Q: The target is an HTH tetR-type domain-containing protein from Acetobacteraceae: MLDAAHVMLQGEGIASLKLRAIARRAGVSATAGDPHFGNLAGLLSELAADGFAALGKAMHSAGSDVQGRGRAYMRFALTHPALFNLMFRSDALDWSRPRLKETSGEAFAFLGAQDADMASAQEAPRFAARWGIVHGLAALAVDGRLDTLRQQSGDDDLDALIGHALGLVSIA

The starting design is a 71-residue minibinder: SAFFGFFMMMLILYPMASSEEEKHRIADAMIQSMREDGPRFPRIARRFARILLKSDALTEEQRRALEEFAR

How does it sit?

A: Helix 1 lies against the target's Trp95, Phe108, Phe127 and Trp131. Helix 2 reaches target Ser90, Asp91 and Lys101, and helix 3 meets the target loop around Ala119. All structures and binding effects here are computed predictions, not experimental findings. Each candidate mutates the best binder so far, called the template.

Q: In helix 1, Ala2 touches target Gly105 and Glu106, and Leu13 touches target Trp95. Does A2V/L13A improve recognition?

A: No, predicted recognition worsens, and no reliable pose emerges. Shortening Leu13 may cost packing, or the branched valine may fit poorly.

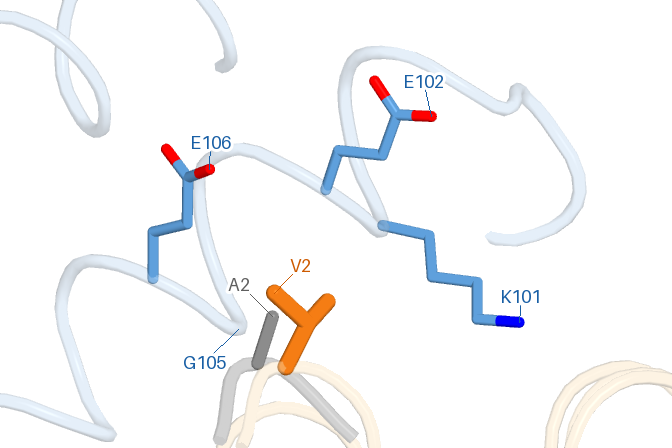
A2V near target Gly105 and Glu106, with the old side chain gray, the new orange and target residues blue. Each close-up shows one of several predicted models, with close polar atoms joined by dashes; only those that persist from model to model count as bonds in the text.

Q: Binder Glu22 hydrogen-bonds to target Ser90 and Asp91, while Arg43 forms a salt bridge with target Asp117. Would E22L/R43M compromise the binder's hold?

A: Yes, a looser hold is predicted. The placement is uncertain, but neither nonpolar replacement could keep those polar bonds.

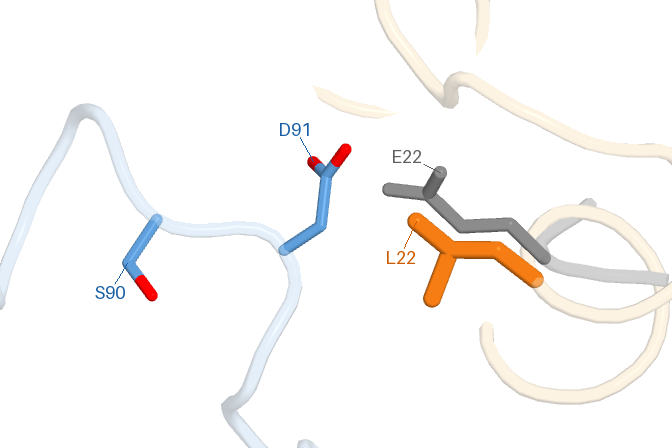
E22L beside target Ser90 and Asp91.

Q: Binder Gly5 grazes target Phe108, and Ile12 rests on target Trp131. Changing them along with Ala2 and Leu13, would A2T/G5L/I12M/L13T hurt how the binder sticks?

A: Yes, it's predicted to hurt, leaving no dependable pose. Threonines might unsettle helix 1, though no mutation can be singled out.

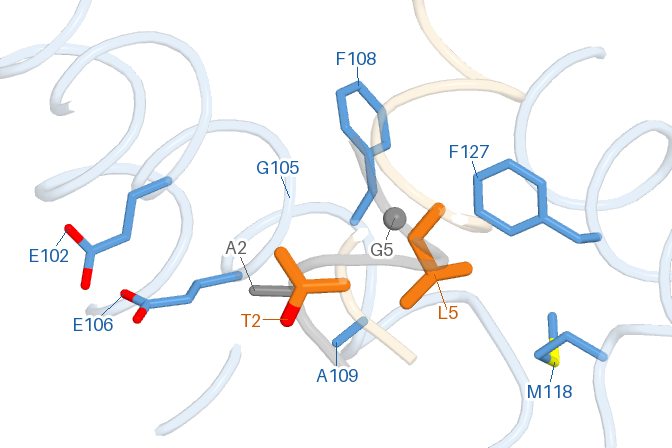
G5L and A2T near target Gly105, Glu106 and Phe108.

Q: Binder Met9 touches target Phe52, Trp95, Ser104 and Phe108, a turn from Gly5. Tell me whether G5Y/M9F binds better or worse than the template.

A: Better, by prediction, so it becomes the template. Tyr5 lies against target Phe108, Ala109, Gly112 and Phe127 and hydrogen-bonds to Glu123. Phe9 adds target Phe88 and Trp131 as partners. Together the rings probably fill spare hydrophobic space. Binder Asp37 also gains a salt bridge to target Lys101, while Arg43 loses its own.

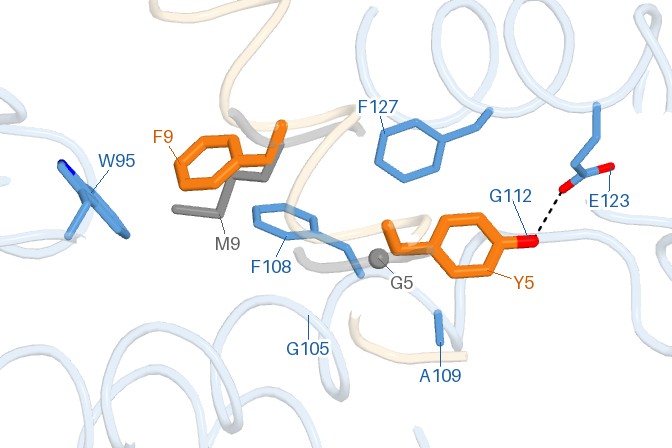
M9F and G5Y among target Trp95, Phe108, Glu123 and Phe127.

Q: Binder Ala2 still meets target Gly105 and Glu106, and Met10 leans on target Trp95. Does A2S/M10L improve recognition?

A: Yes, predicted recognition improves, and both mutations carry forward. The partners are unchanged, so contacts don't explain it. Serine may suit the helix's start, and leucine may pack with less flexibility.

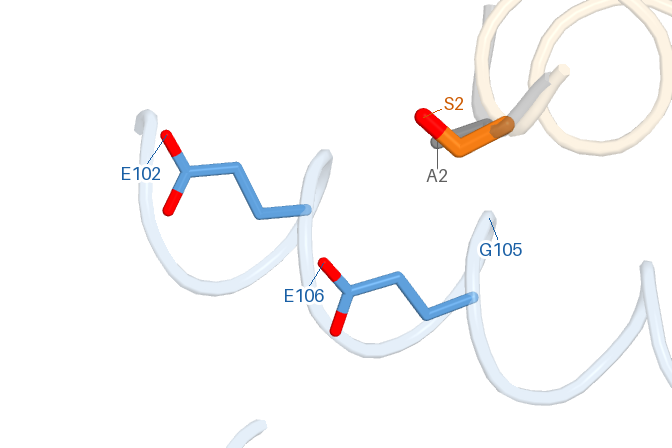
A2S beside target Gly105 and Glu106.

Q: Binder Tyr5 spans target Phe108 and Phe127, and Arg47 in helix 3 bonds to target Ala119's backbone. Would Y5L/R47L compromise the hold?

A: Yes, severely in the prediction, with no settled pose. Leucine probably replaces neither the ring's broad surface nor either residue's hydrogen bonding.

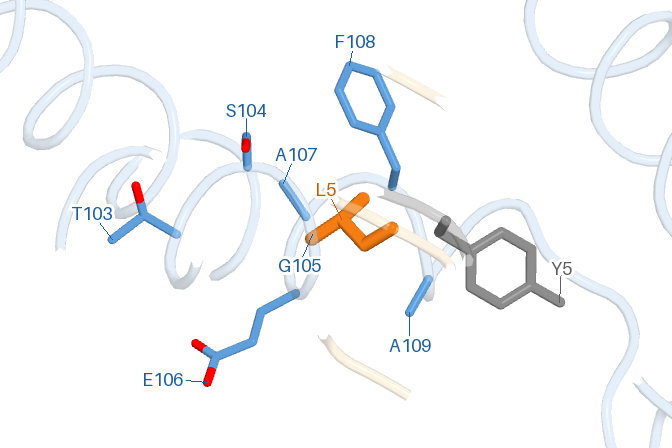
Y5L laid onto the earlier design's pose, near target Gly105, Phe108 and Ala109.

Q: Binder Met8 touches target Ala124 and Phe127, while Ala27 in helix 2 has no lasting contact. Would M8S/A27L hurt binding?

A: No, it's actually predicted to help, making this the template. Ser8 keeps target Phe127, and Leu27 stays off the interface. Binder Arg25 gains a bond to target Asp91's backbone, and Arg43 and Ile44 settle on target Ala119. A smaller residue 8 may allow closer seating, or Leu27 may steady the fold.

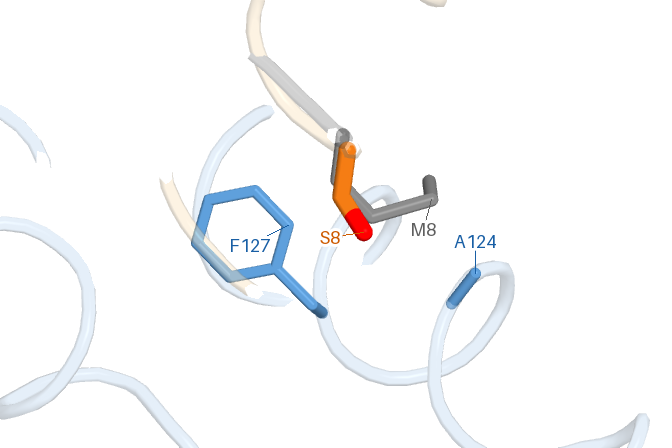
M8S beside target Ala124 and Phe127.

Q: Binder Phe9 and Ile12 share target Trp131, Ala29 touches target Trp95 and Ser96, and Arg43 meets target Ala119. Is F9G/I12N/A29E/R43V better or worse?

A: Far worse, as modelled, and without a trustworthy pose. Stripping hydrophobic side chains from helix 1 probably empties the interface's core, and Glu29 may crowd it.

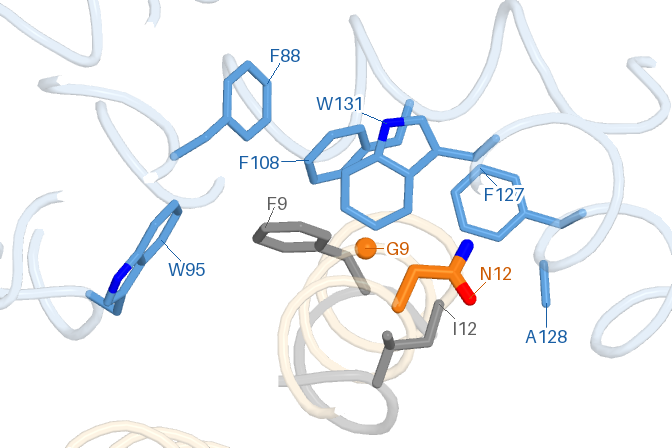
F9G and I12N among target Phe88, Trp95, Phe108 and Trp131.

Q: Binder Arg25 and Arg47 bond to the target backbone at Asp91 and Ala119, respectively. Does R25K/R47L improve recognition?

A: No, predicted recognition worsens greatly. Neither replacement keeps a stable contact, and binder Glu22 loses its hydrogen bonds. Gains elsewhere apparently cannot make up for arginine's reach and bonding at one or both positions.

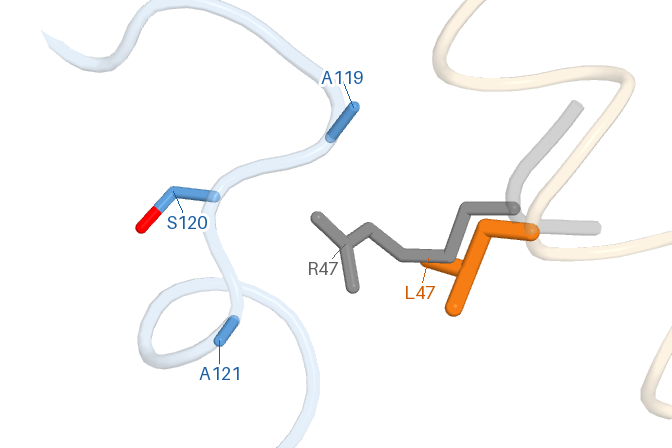
R47L beside target Ala119, Ser120 and Ala121.

Q: Ser1, at the binder's tip, brushes target Met118, and Arg43 rests on target Ala119. Would S1G/R43L compromise the hold?

A: Yes, a much weaker hold is predicted, with the pose unresolved. Glycine may fray the helix's start, or leucine may suit this target loop poorly.

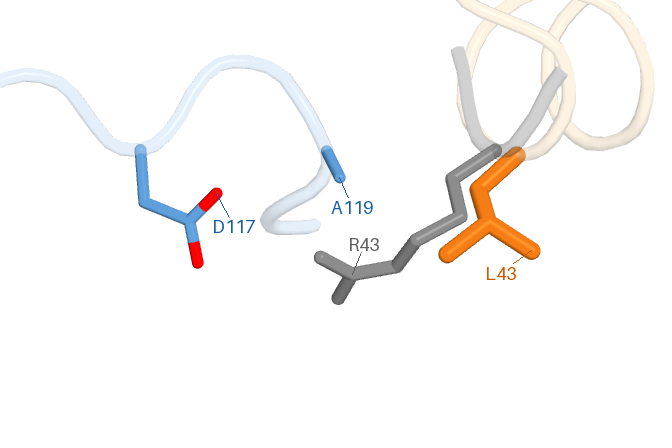
R43L laid onto the earlier design's pose, near target Asp117 and Ala119.

Q: Binder Phe4 touches target Met118, Glu123 and Ala124, and Leu13 touches target Ser90 and Trp95. Would F4Y/L13G hurt how it sticks?

A: Yes, it's predicted to hurt. Tyr4 adds a hydrogen bond to target Ala124's backbone, but Gly13 loses touch with the target. That loss, or glycine's helix-loosening tendency, may outweigh the bond.

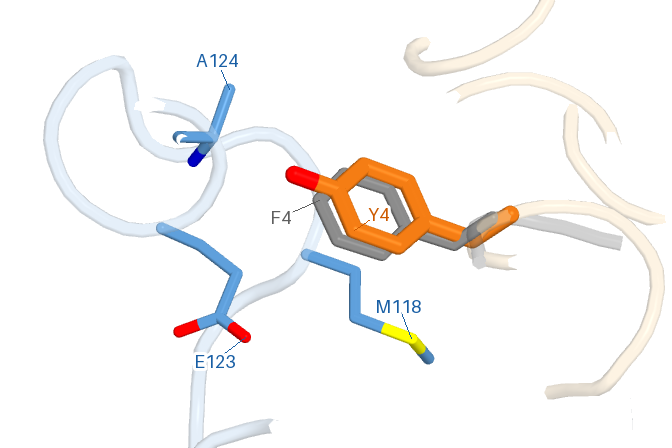
F4Y beside target Met118, Glu123 and Ala124.

Q: Binder Tyr5 and Ser8 share target Phe127, while Phe9 and Leu10 share target Trp95. Tell me whether Y5G/S8M/F9L/L10A binds better or worse.

A: Much worse, by prediction, with no clear placement. Removing both rings and trimming Leu10 probably leaves the target's aromatic patch poorly covered.

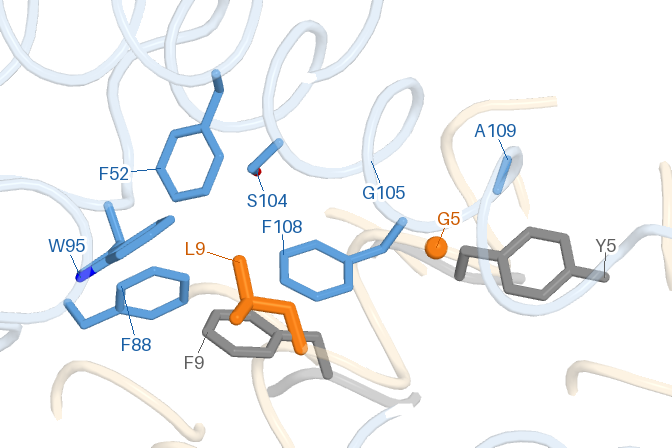
F9L and Y5G among target Phe52, Phe88, Trp95 and Phe108.

Q: Binder Ser8 touches target Phe127, Glu20 has no regular partner, and Gln32 and Arg47 bond to the target backbone at Ser96 and Ala119. Does S8M/E20R/Q32E/R47E improve recognition?

A: No, predicted recognition falls sharply, and the pose is uncertain. Glutamate side chains cannot donate hydrogen bonds to backbone carbonyls, which may contribute, as may restored bulk at position 8.

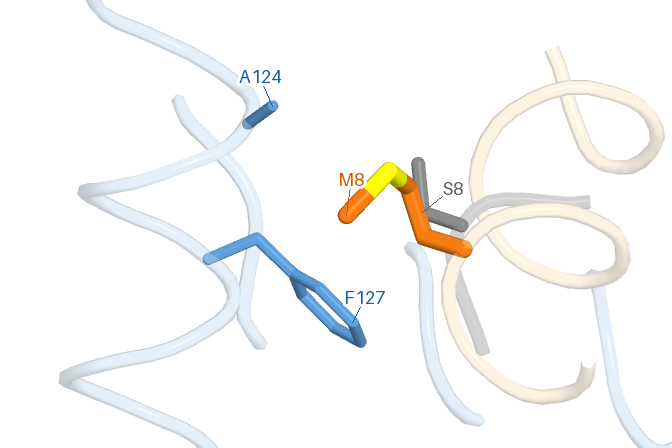
S8M beside target Ala124 and Phe127.

Q: Binder Phe6 lies against target Trp95 and Lys101, and Arg43 against target Ala119. Would F6M/R43H compromise the hold?

A: Yes, the predicted loss is large, and no reliable pose remains. Methionine lacks the flat ring and histidine lacks arginine's reach, so either could matter.

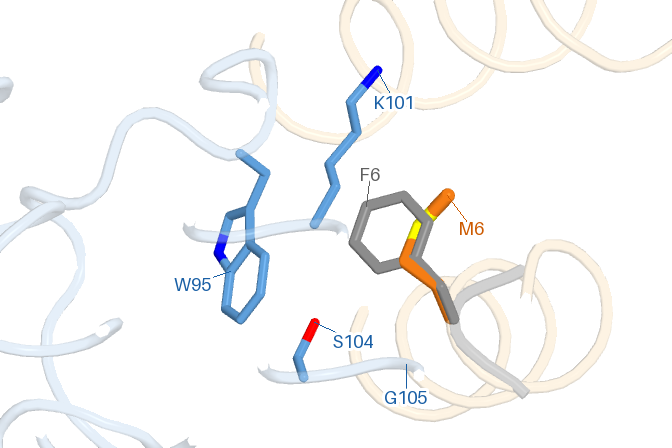
F6M near target Trp95 and Lys101.

Q: With Phe6 placed that way, and binder Glu22 bonded to target Ser90 and Asp91, would F6E/E22Y hurt binding?

A: Yes, it's predicted to hurt badly. Tyr22 hydrogen-bonds to target Trp95 and Ser90's backbone, but Glu6 keeps only target Lys101, and binder Asp37 loses its salt bridge there. Putting a charge where a ring covers target Trp95 may cost more than tyrosine adds.

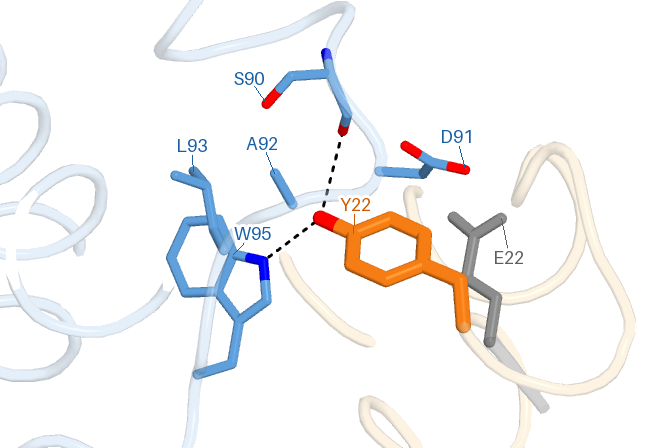
E22Y near target Ser90, Asp91 and Trp95.

Q: Binder Phe4 sits by target Met118, and Glu22 bonds to target Ser90. Is F4W/E22D better or worse than the template?

A: Far worse, as computed, with no convincing pose. Both mutations preserve chemical class, so size may matter: tryptophan could be too bulky or aspartate too short.

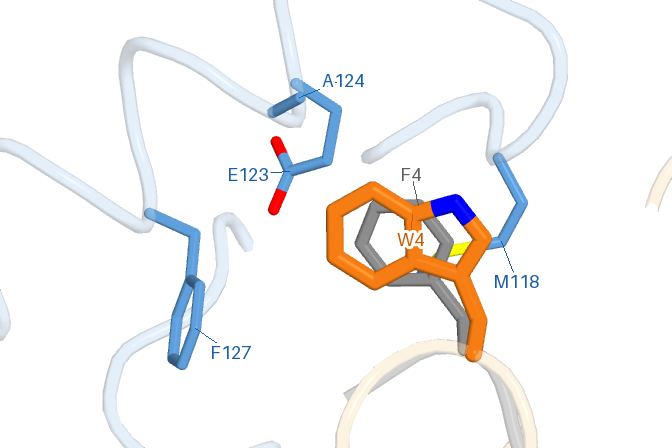
F4W among target Met118, Glu123, Ala124 and Phe127.

Q: In helix 2, Arg25 bonds to target Asp91's backbone, and Ala29 touches target Trp95 and Ser96. Does R25H/A29S improve recognition?

A: No, predicted recognition worsens. His25 and Ser29 bond to the target backbone at Trp95 and Ser96, but binder Arg43 and Ile44 leave target Ala119. The new bonds may shift the binder at helix 3's expense.

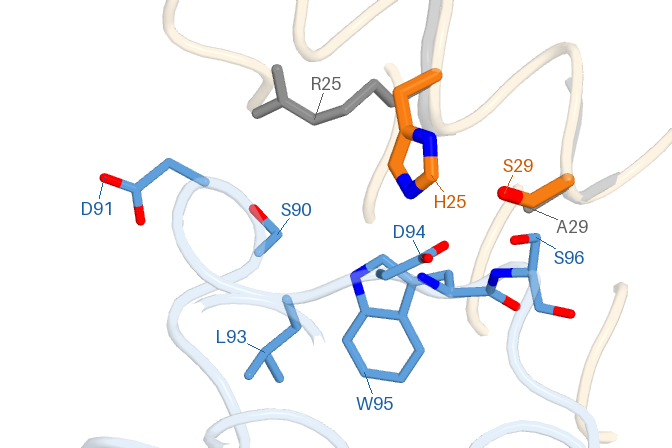
R25H and A29S near target Asp91, Asp94, Trp95 and Ser96.

Q: Binder Leu13 touches target Ser90 and Trp95, while Phe7 in helix 1 and the binder's loop residues Ser18 and Phe41 lack stable contacts. Would F7M/L13E/S18R/F41N compromise the hold?

A: Unlikely; the hold is predicted to tighten, and this becomes the template. Glu13 hydrogen-bonds to target Ser90, and Arg18 forms a salt bridge with target Asp91. Met7 and Asn41 stay off the interface. Binder Arg25 loses its bond, and like charges sit close: Arg18 by target Arg89, Glu22 by target Asp91. The new polar pairs may outweigh these costs, though no mutation is isolated.

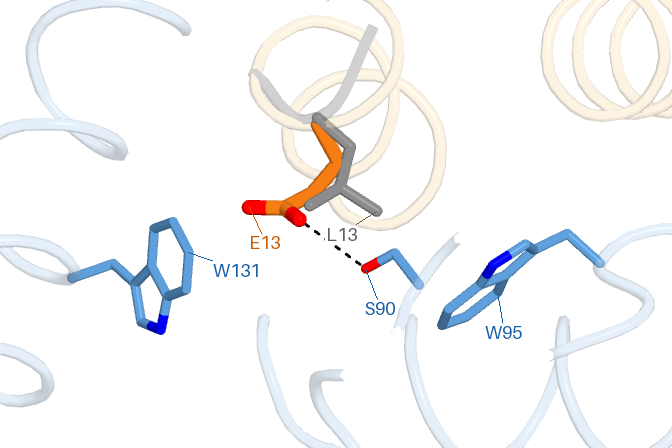
L13E near target Ser90, Trp95 and Trp131.

Q: Which candidate is best overall?

A: That last one, predicted to bind far better than the start. It accumulates G5Y/M9F, A2S/M10L, M8S/A27L and F7M/L13E/S18R/F41N.

Its sequence is: SSFFYFMSFLLIEYPMARSEEEKHRILDAMIQSMREDGPRNPRIARRFARILLKSDALTEEQRRALEEFAR

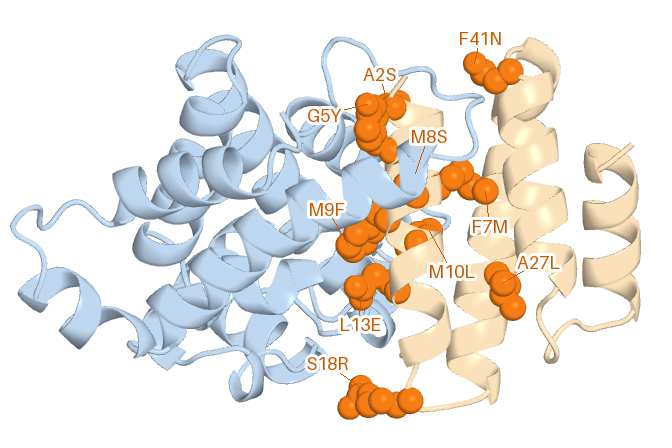
The final complex, target pale blue and binder pale orange, with side chains that differ from the start as orange spheres.

Q: What does this target want from a binder?

A: The predictions favor a hydrophobic face on helix 1, with Tyr5 and Phe9 flanked by Phe4, Phe6, Leu10 and Ile12, covering target Trp95, Phe108, Phe127 and Trp131. Small serines suit binder positions 2 and 8.

Around that core, they favor long polar side chains: Glu13, Arg18 and Glu22 by target Ser90 and Asp91, Glu36 and Asp37 against target Lys101, and Arg43 and Arg47 along the target's Ala119 loop.

They disfavor candidates that remove the core rings, enlarge Phe4, shrink position 13, or replace Glu22 or those helix 3 arginines. Extra hydrogen bonds do not appear to repay lost packing. Because the mutations come in groups, each preference for a single position remains an inference.